# Side-chain replacements in a minibinder against 6-carboxy-5,6,7,8-tetrahydropterin synthase

The target was bacterial 6-carboxy-5,6,7,8-tetrahydropterin synthase.

Target sequence: MDQWVIYKEFYFEAAHQLPNHNGKCRRLHGHSWVGRVYLQGKTLHQHGSQQGMLMDYGEIKKYIQPLLDHYLDHYYLNETTGLENPTSEEIAKWIFNQLEKAGCPNLYAVEIQETCTSGCKYIKD

Starting binder sequence: GYERFANIIFGVRPGYKRIEYSEMNREQFNEFREAVREAIREGYEDDIAEIVRSLVRRLPDNPFYDEARELLDEAEEAIRRR

Predicted complex (target, then binder):
């Protein structure tokens, strides 16, 4: 069965601290983070402004933007997310759960890249 | 240094109000610039380059664009000299 997977990339600057880490990440650490929200579906819109789309990328951004504005971009993640040990894995899961609560349709996965060569993708079972 | 930088941009300490780069006035940017330079002198040039590069690329119309690019160049030069 054919399916579409689409994504919207987003960016934020944030600090975090990993108190359980036995190395450099135990100290306060700022990063430039890259995230991606993945949506999956089998049916495209048949009419209207989204005709031929699983979802308009601007509409996906509307679900992401409140998280950026209030929790992620220019924030200290330990405080704003309430995560005691905010690894990329925990941050990805946290974002997924927030988007799910907000009713983001067709939500499939959230990806977080902490570096340009490594990242984490959280897919809810 | 780096803690000062982190407090300005991320508000790490309780009671410290973060300042978004896009909303900085001249005095706030001058404080940010000083904190960036202190962080570079303290050996945080990798962290600084990563963050400042992203801020510059995201906001090419920021009134402090040229000055922020200069700070990025300073961090990258410090990396090269190691």
């Amino acid at each position: 069965m054919d399916q579409w997977v689409i994504y919207k990339e987003f960016y934020f600057e944030a600090a975090h601290q990993l108190p359980n880490h036995n190395g450099k990440c135990r100290r306060l650490h700022g990063h430039s983070w890259v995230g991606r929200v993945y949506l999956q579906g089998k049916t495209l819109h048949q009419h209207g402004s989204q005709q031929g789309m699983l979802m308009d990328y601007g509409e996906i951004k509307k679900y992401i933007q409140p998280l950026l504005d209030h929790y992620l971009d220019h924030y200290y993640l330990n405080e704003t997310t309430g995560l005691e040990n905010p690894t990329s894995e925990e941050i990805a899961k946290w974002i997924f759960n927030q988007l799910e609560k907000a009713g983001c349709p067709n939500l499939y996965a959230v990806e977080i890249q902490e570096t340009c060569t490594s990242g984490c993708k959280y897919i809810k079972d | 240094g780096y803690e000062r930088f982190a407090n300005i941009i991320f508000g790490v300490r309780p009671g410290y109000k973060r300042i978004e780069y896009s909303e900085m006035n001249r005095e706030q940017f001058n404080e940010f610039r000083e904190a960036v330079r202190e962080a570079i002198r303290e050996g945080y040039e990798d962290d600084i380059a990563e963050i400042v590069r992203s801020l510059v690329r995201r906001l090419p119309d920021n009134p402090f664009y040229d000055e922020a690019r200069e700070l990025l160049d300073e961090a990258e030069e410090a990396i090269r000299r190691r």

All structures and binding outcomes here were computed rather than measured, so experiments might show something different.

## Step 1: Leu59 to Tyr

Leu59, a binder loop residue with no lasting contact with the target, was replaced by Tyr. With this replacement, the predicted affinity stayed about where it was. The tyrosine only grazed target Asp73, probably too lightly to matter, and the starting design remained the running best.

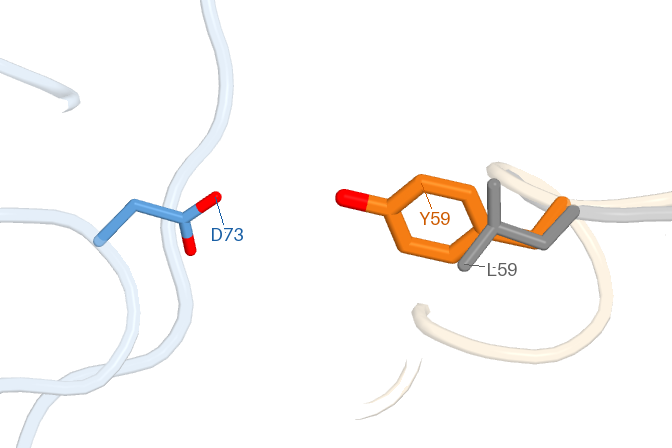
Leu59 to Tyr near target Asp73, with the old side chain in gray, the new one in orange and the target in blue. Here and below, any dashes link polar atoms that lie close in one sampled model; some don't hold up in repeat predictions, and the text doesn't count them.

## Step 2: Arg18 to Tyr

Binder loop residue Arg18 lay against target His74 and Tyr75, hydrogen bonding to Tyr75 and the backbone of His74. The binder with Tyr here was expected to bind far less avidly than the running best. No reliable bound arrangement emerged. A rigid ring presumably could not reproduce the reach and hydrogen bonding of arginine, which was kept.

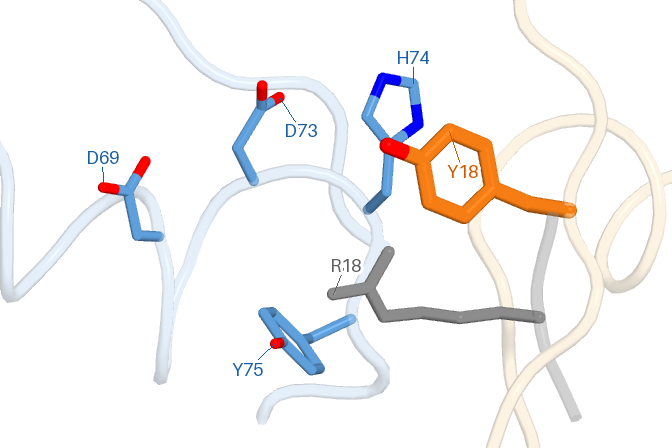
Arg18 to Tyr, with target Asp69, Asp73, His74 and Tyr75.

## Step 3: Glu20 to Lys

Glu20, in the same binder loop, rested against target His74. For the Lys variant, computed affinity increased relative to the running best, and Lys20 was carried forward. The contact with His74 persisted, so the gain may have come from removing a negative charge near the target's Asp69 and Asp73.

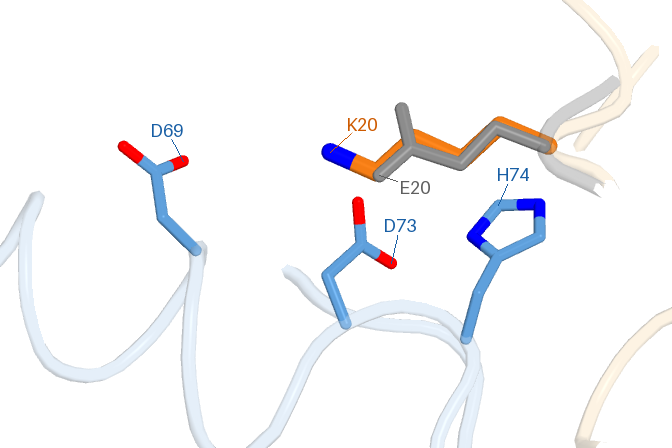
Glu20 to Lys, with target Asp69, Asp73 and His74.

## Step 4: Lys20 to Gln and Ile51 to Asn

Binder Lys20 touched target His74, while Ile51, in the binder's third helix, sat against target Gly30 and His31. Once Gln20 and Asn51 were introduced, the design became a much weaker binder in the prediction, and both were dropped. The complex could not be modelled with confidence. Burying a polar amide in place of Ile51 may have been costly, but the two effects were not separated.

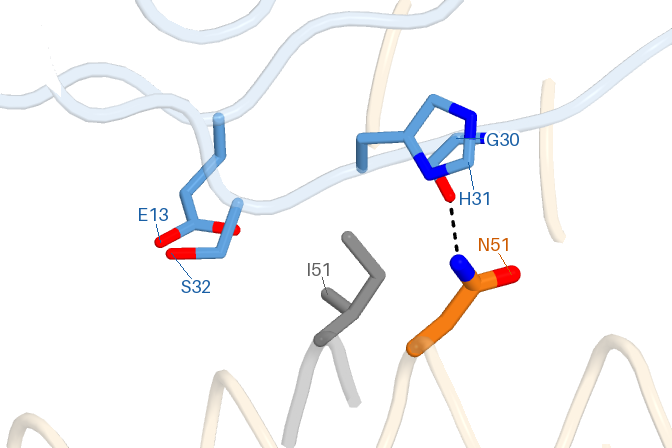
Ile51 to Asn, with target Glu13, Gly30, His31 and Ser32.

## Step 5: Val12 to Thr and Glu76 to Arg

Binder loop residue Val12 nestled against target Leu28 and Tyr76, whereas Glu76, in the binder's fourth helix, had no regular target partner. Thr12 and Arg76 together left the predicted binding about equally good, and neither was adopted. Threonine kept valine's contacts, plausibly because their shapes are similar. Arg76 found no stable partner, and binder Tyr2 gained contact with target Leu28.

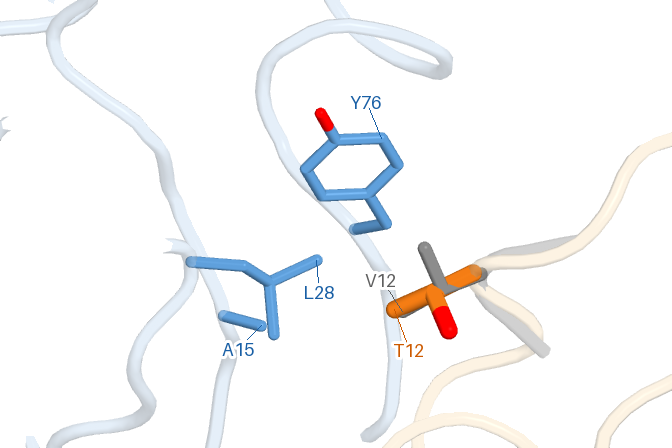
Val12 to Thr, with target Ala15, Leu28 and Tyr76.

## Step 6: Ala6 to Leu

Ala6, in the binder's first helix, scarcely reached target Leu28. With Leu in its place, the modelled affinity rose, giving a new running best. Leucine settled against target Leu28 and His29, probably filling space that alanine's methyl group had left empty and burying more nonpolar surface.

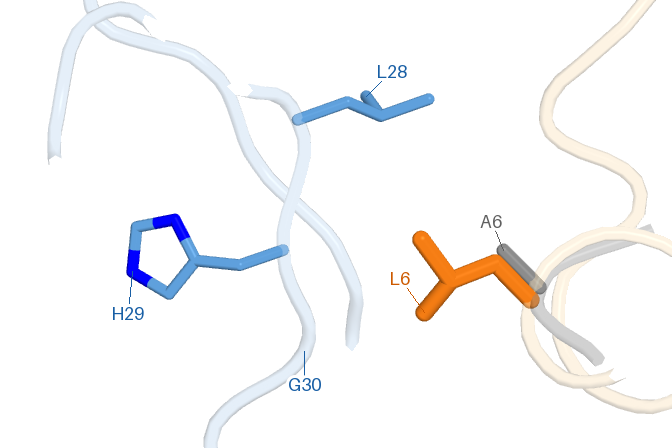
Ala6 to Leu, with target Leu28, His29 and Gly30.

## Step 7: Ile9 to Leu and Lys20 to Ile

The binder's Ile9, in the first helix, and Lys20 both leaned on target His74. The binder with Leu9 and Ile20 was predicted to bind more avidly than the running best, and both were carried forward. Each new side chain still met His74. Together they may have fitted its ring more closely, although neither could be credited alone.

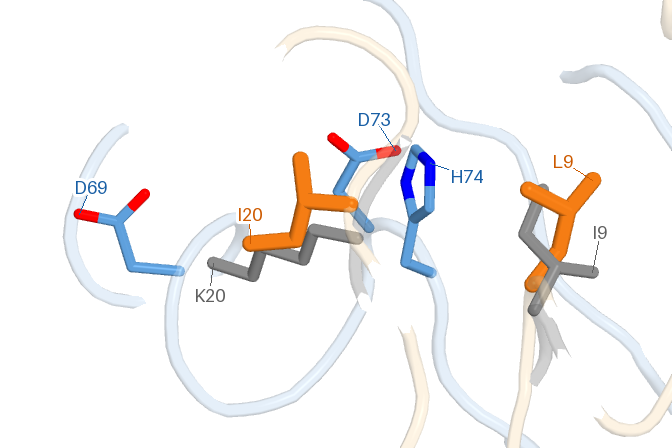
Lys20 to Ile and Ile9 to Leu, with target Asp69, Asp73 and His74.

## Step 8: Ile51 to Leu

In the running best, binder Ile51 covered target Gly30. For the Leu variant, predicted affinity decreased, so Ile51 stayed. Leucine reached target Glu13 and His31 as well as Gly30, and binder Arg58 gained packing against Glu13. These added contacts did not explain the loss. Isoleucine, which branches nearer the backbone, perhaps suited the surface over the glycine better.

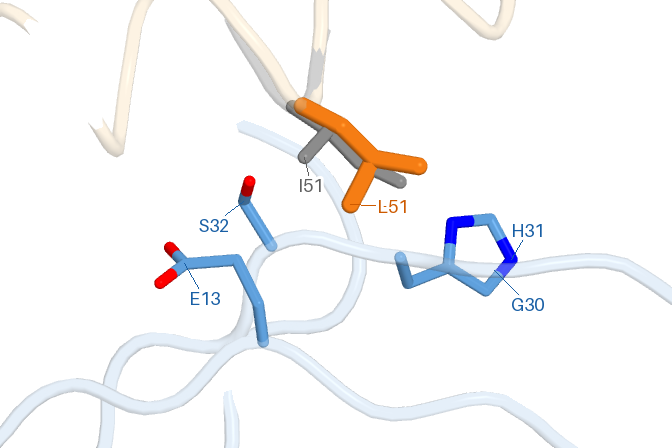
Ile51 to Leu, with target Glu13, Gly30, His31 and Ser32.

## Step 9: Ile20 to Lys and Asp47 to Glu

Binder Ile20 touched target His74. Asp47, in the binder's third helix, had begun with a salt bridge to target Arg27 but by now held no steady contact. Once Lys20 and Glu47 were introduced, modelled binding became neither clearly tighter nor weaker, and the running best stood.

Lys20 still met His74, Glu47 stayed unengaged, and binder Glu50 lost its packing on target Ser32. Lysine's long hydrocarbon stem may have substituted for isoleucine, unless the two replacements offset each other.

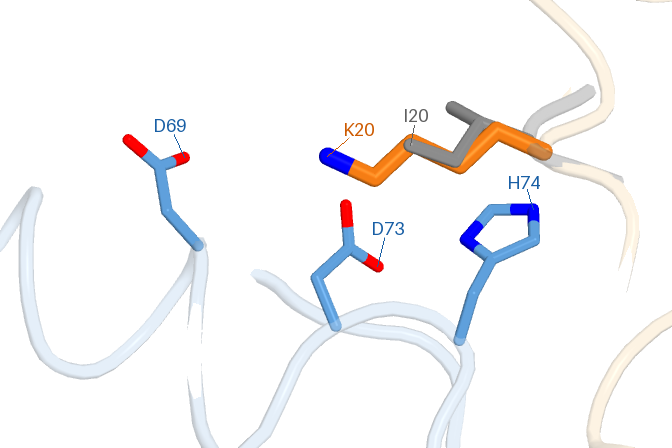
Ile20 to Lys, with target Asp69, Asp73 and His74.

## Step 10: Leu55 to Lys

Leu55, in the binder's third helix, lay against target Glu13. Replacing it with Lys left the design a weaker predicted binder, so Leu55 was retained. Lysine formed a salt bridge with Glu13 and a hydrogen bond to target His74, while binder Ile51 shifted from target Gly30 to Ser32. The new bonds probably did not repay the cost of losing leucine's packing and stripping water from a charged group.

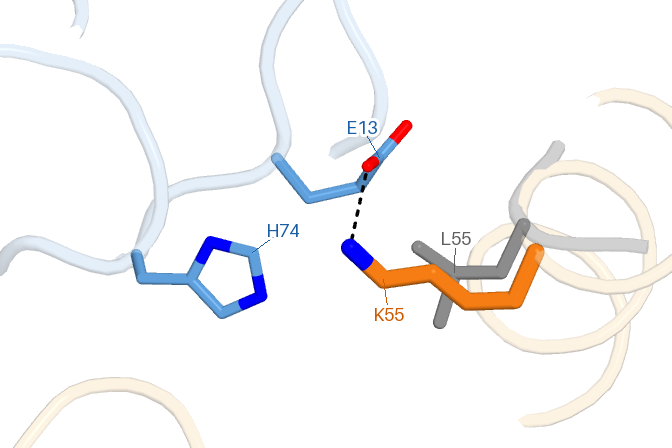
Leu55 to Lys, with target Glu13 and His74.

## Step 11: Leu9 to Met and Val12 to Phe

Binder Leu9 contacted target His74, and binder Val12 contacted target Leu28 and Tyr76. With Met9 and Phe12, the computed affinity fell sharply, and the pair was discarded. Both positions kept their partners, so the contacts offered no explanation. The phenyl ring may have been too bulky, though methionine could also have contributed.

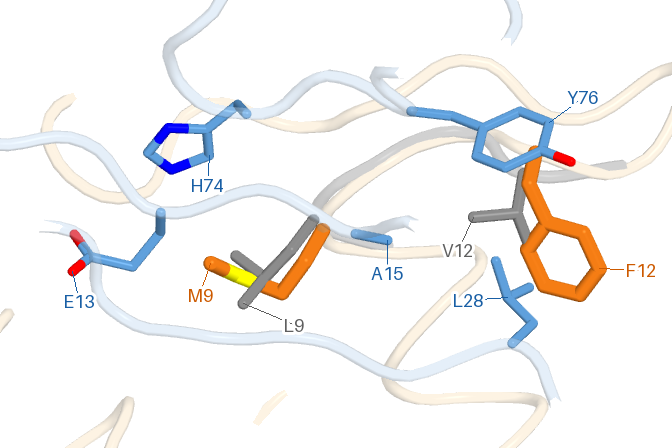
Val12 to Phe and Leu9 to Met, with target Glu13, Ala15, Leu28, His74 and Tyr76.

## Step 12: Ile20 to Leu

Binder Ile20, resting on target His74, was exchanged for its isomer Leu. This binder was expected to bind about as avidly as the running best, which kept Ile20. Leucine made the same contact, suggesting that the exact branching mattered little here.

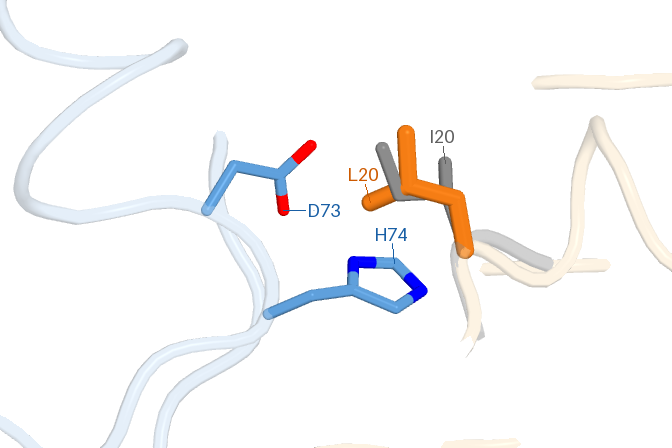
Ile20 to Leu, with target Asp73 and His74.

## Step 13: Leu6 to Phe

Binder Leu6 sat against target Leu28 and His29. For the Phe variant, modelled affinity decreased greatly relative to the running best, and Leu6 stayed. The ring additionally touched target Ala15 and Gly30, while binder Tyr2 moved its hydrogen bond from the backbone of target Gly30 to that of Leu28. Phenylalanine apparently overfilled a space that suited leucine, disturbing its neighbour.

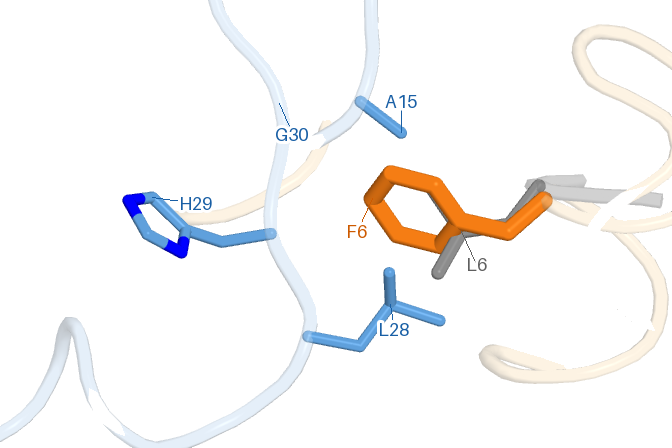
Leu6 to Phe, with target Ala15, Leu28, His29 and Gly30.

## Step 14: Glu50 to Lys

Glu50, in the binder's third helix, lay along the target strand at His31 and Ser32, hydrogen bonding to His31 and the backbone of Ser32. Once Lys was introduced, predicted binding became weaker, and Glu50 was kept. Lysine merely brushed Ser32, likely because its ammonium group could not accept hydrogen bonds as the carboxylate had.

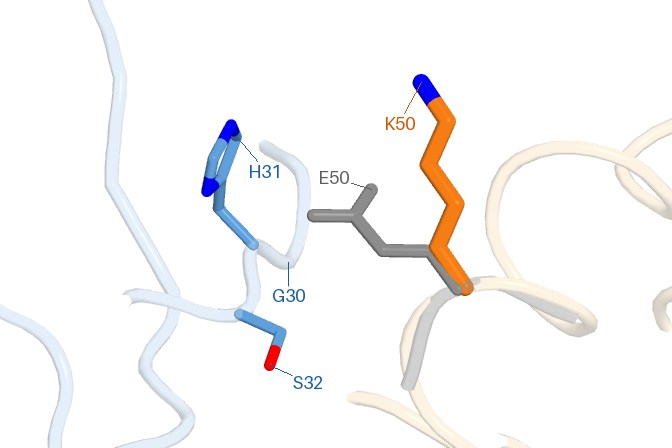
Glu50 to Lys, with target Gly30, His31 and Ser32.

## Step 15: Phe10 to Leu and Arg18 to Val

Phe10, in the binder's first helix, spanned target Glu13, Ala14, Ala15, His74 and Tyr75, and binder Arg18 packed and hydrogen bonded at His74 and Tyr75. Leu10 and Val18 left the design a far weaker binder in the prediction, and neither was kept. Its position on the target became uncertain. The smaller side chains presumably gave up both packing and hydrogen bonds, but the share due to losing Phe10 was unknown.

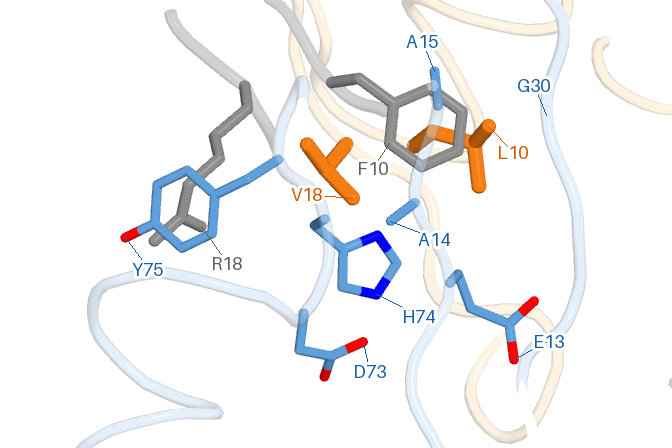
Phe10 to Leu and Arg18 to Val, with target Glu13, Ala14, Ala15, His74 and Tyr75.

## Step 16: Ile20 to Ser

Binder Ile20, in contact with target His74, was replaced by Ser. With this replacement, the predicted affinity fell, so Ile20 remained. Serine still reached His74, and binder Ser54 gained packing against target Glu13. A short polar side chain probably covered the histidine less well than Ile, Leu or the stem of Lys.

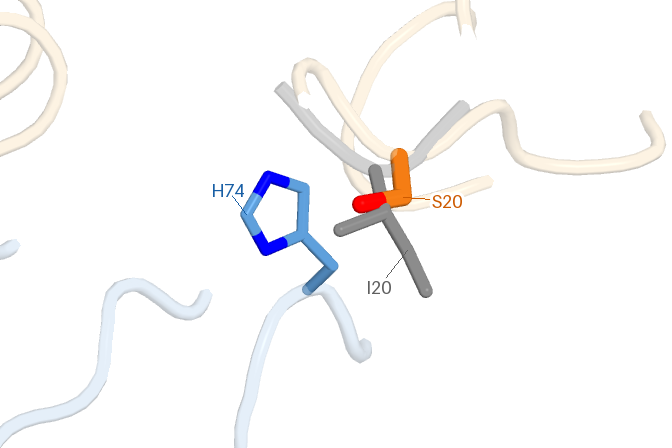
Ile20 to Ser, with target His74.

## Step 17: Val12 to Trp

Binder Val12 lay against target Leu28 and Tyr76. The binder with Trp here was expected to bind far less avidly than the running best, and Val12 was retained. Tryptophan touched the same residues, so crowding was only an inference, but it fitted the Thr and Phe variants of steps 5 and 11.

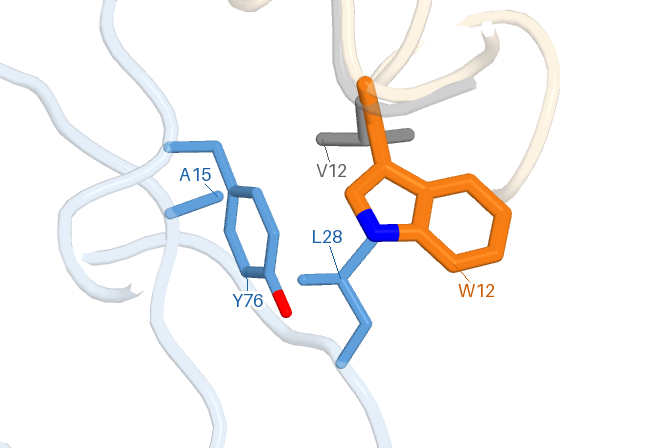
Val12 to Trp, with target Ala15, Leu28 and Tyr76.

## Step 18: Arg18 to Leu and Glu50 to Thr

Binder Arg18 hydrogen bonded to target His74 and Tyr75, and binder Glu50 to target His31 and Ser32. For the variant with Leu18 and Thr50, computed affinity decreased steeply, and both were rejected. No dependable complex was obtained. Leucine's side chain could not hydrogen bond and threonine's was probably too short, so both polar anchors may have been lost.

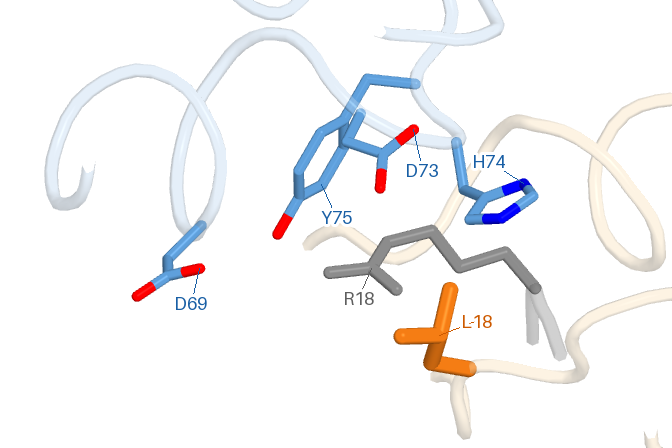
Arg18 to Leu, with target Asp69, Asp73, His74 and Tyr75.

## The overall best design and what the target wanted

The overall best came from step 7 and carried Ala6 to Leu, Ile9 to Leu and Glu20 to Ile. It was predicted to bind far better than the starting design, through a confidently modelled interface.

Final binder sequence: GYERFLNILFGVRPGYKRIIYSEMNREQFNEFREAVREAIREGYEDDIAEIVRSLVRRLPDNPFYDEARELLDEAEEAIRRR

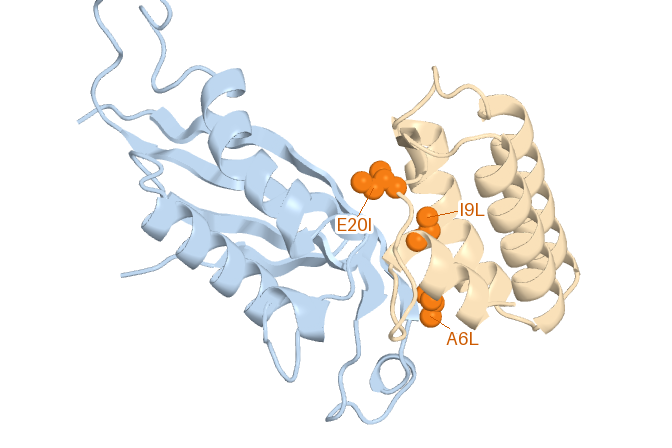
The final complex, with the target in pale blue, the binder in pale orange and the side chains that differ from the start as orange spheres.

Around target His74 and Tyr75, the predictions favored Arg18 for hydrogen bonding and an uncharged, medium-sized hydrophobic residue such as Ile or Leu at binder position 20, with Lys apparently tolerated. Binder Leu9 and aromatic Phe10 completed this patch, although neither was tested alone. Near target Leu28, they favored a close match in size: Leu at binder position 6 and a small branched residue at 12. Along the target's strands, they favored the binder's hydrogen-bond acceptor Glu50 and nonpolar Ile51 and Leu55. Binder Tyr2, Tyr21, Ser54 and Arg58 supplied further polar contacts but were never varied.

On the binder, the predictions argued against aromatic rings at positions 6 and 12, loss of Arg18, Glu or Ser at 20, Lys at 50 or 55, and even Leu at 51. Extra contacts alone did not ensure better predicted binding.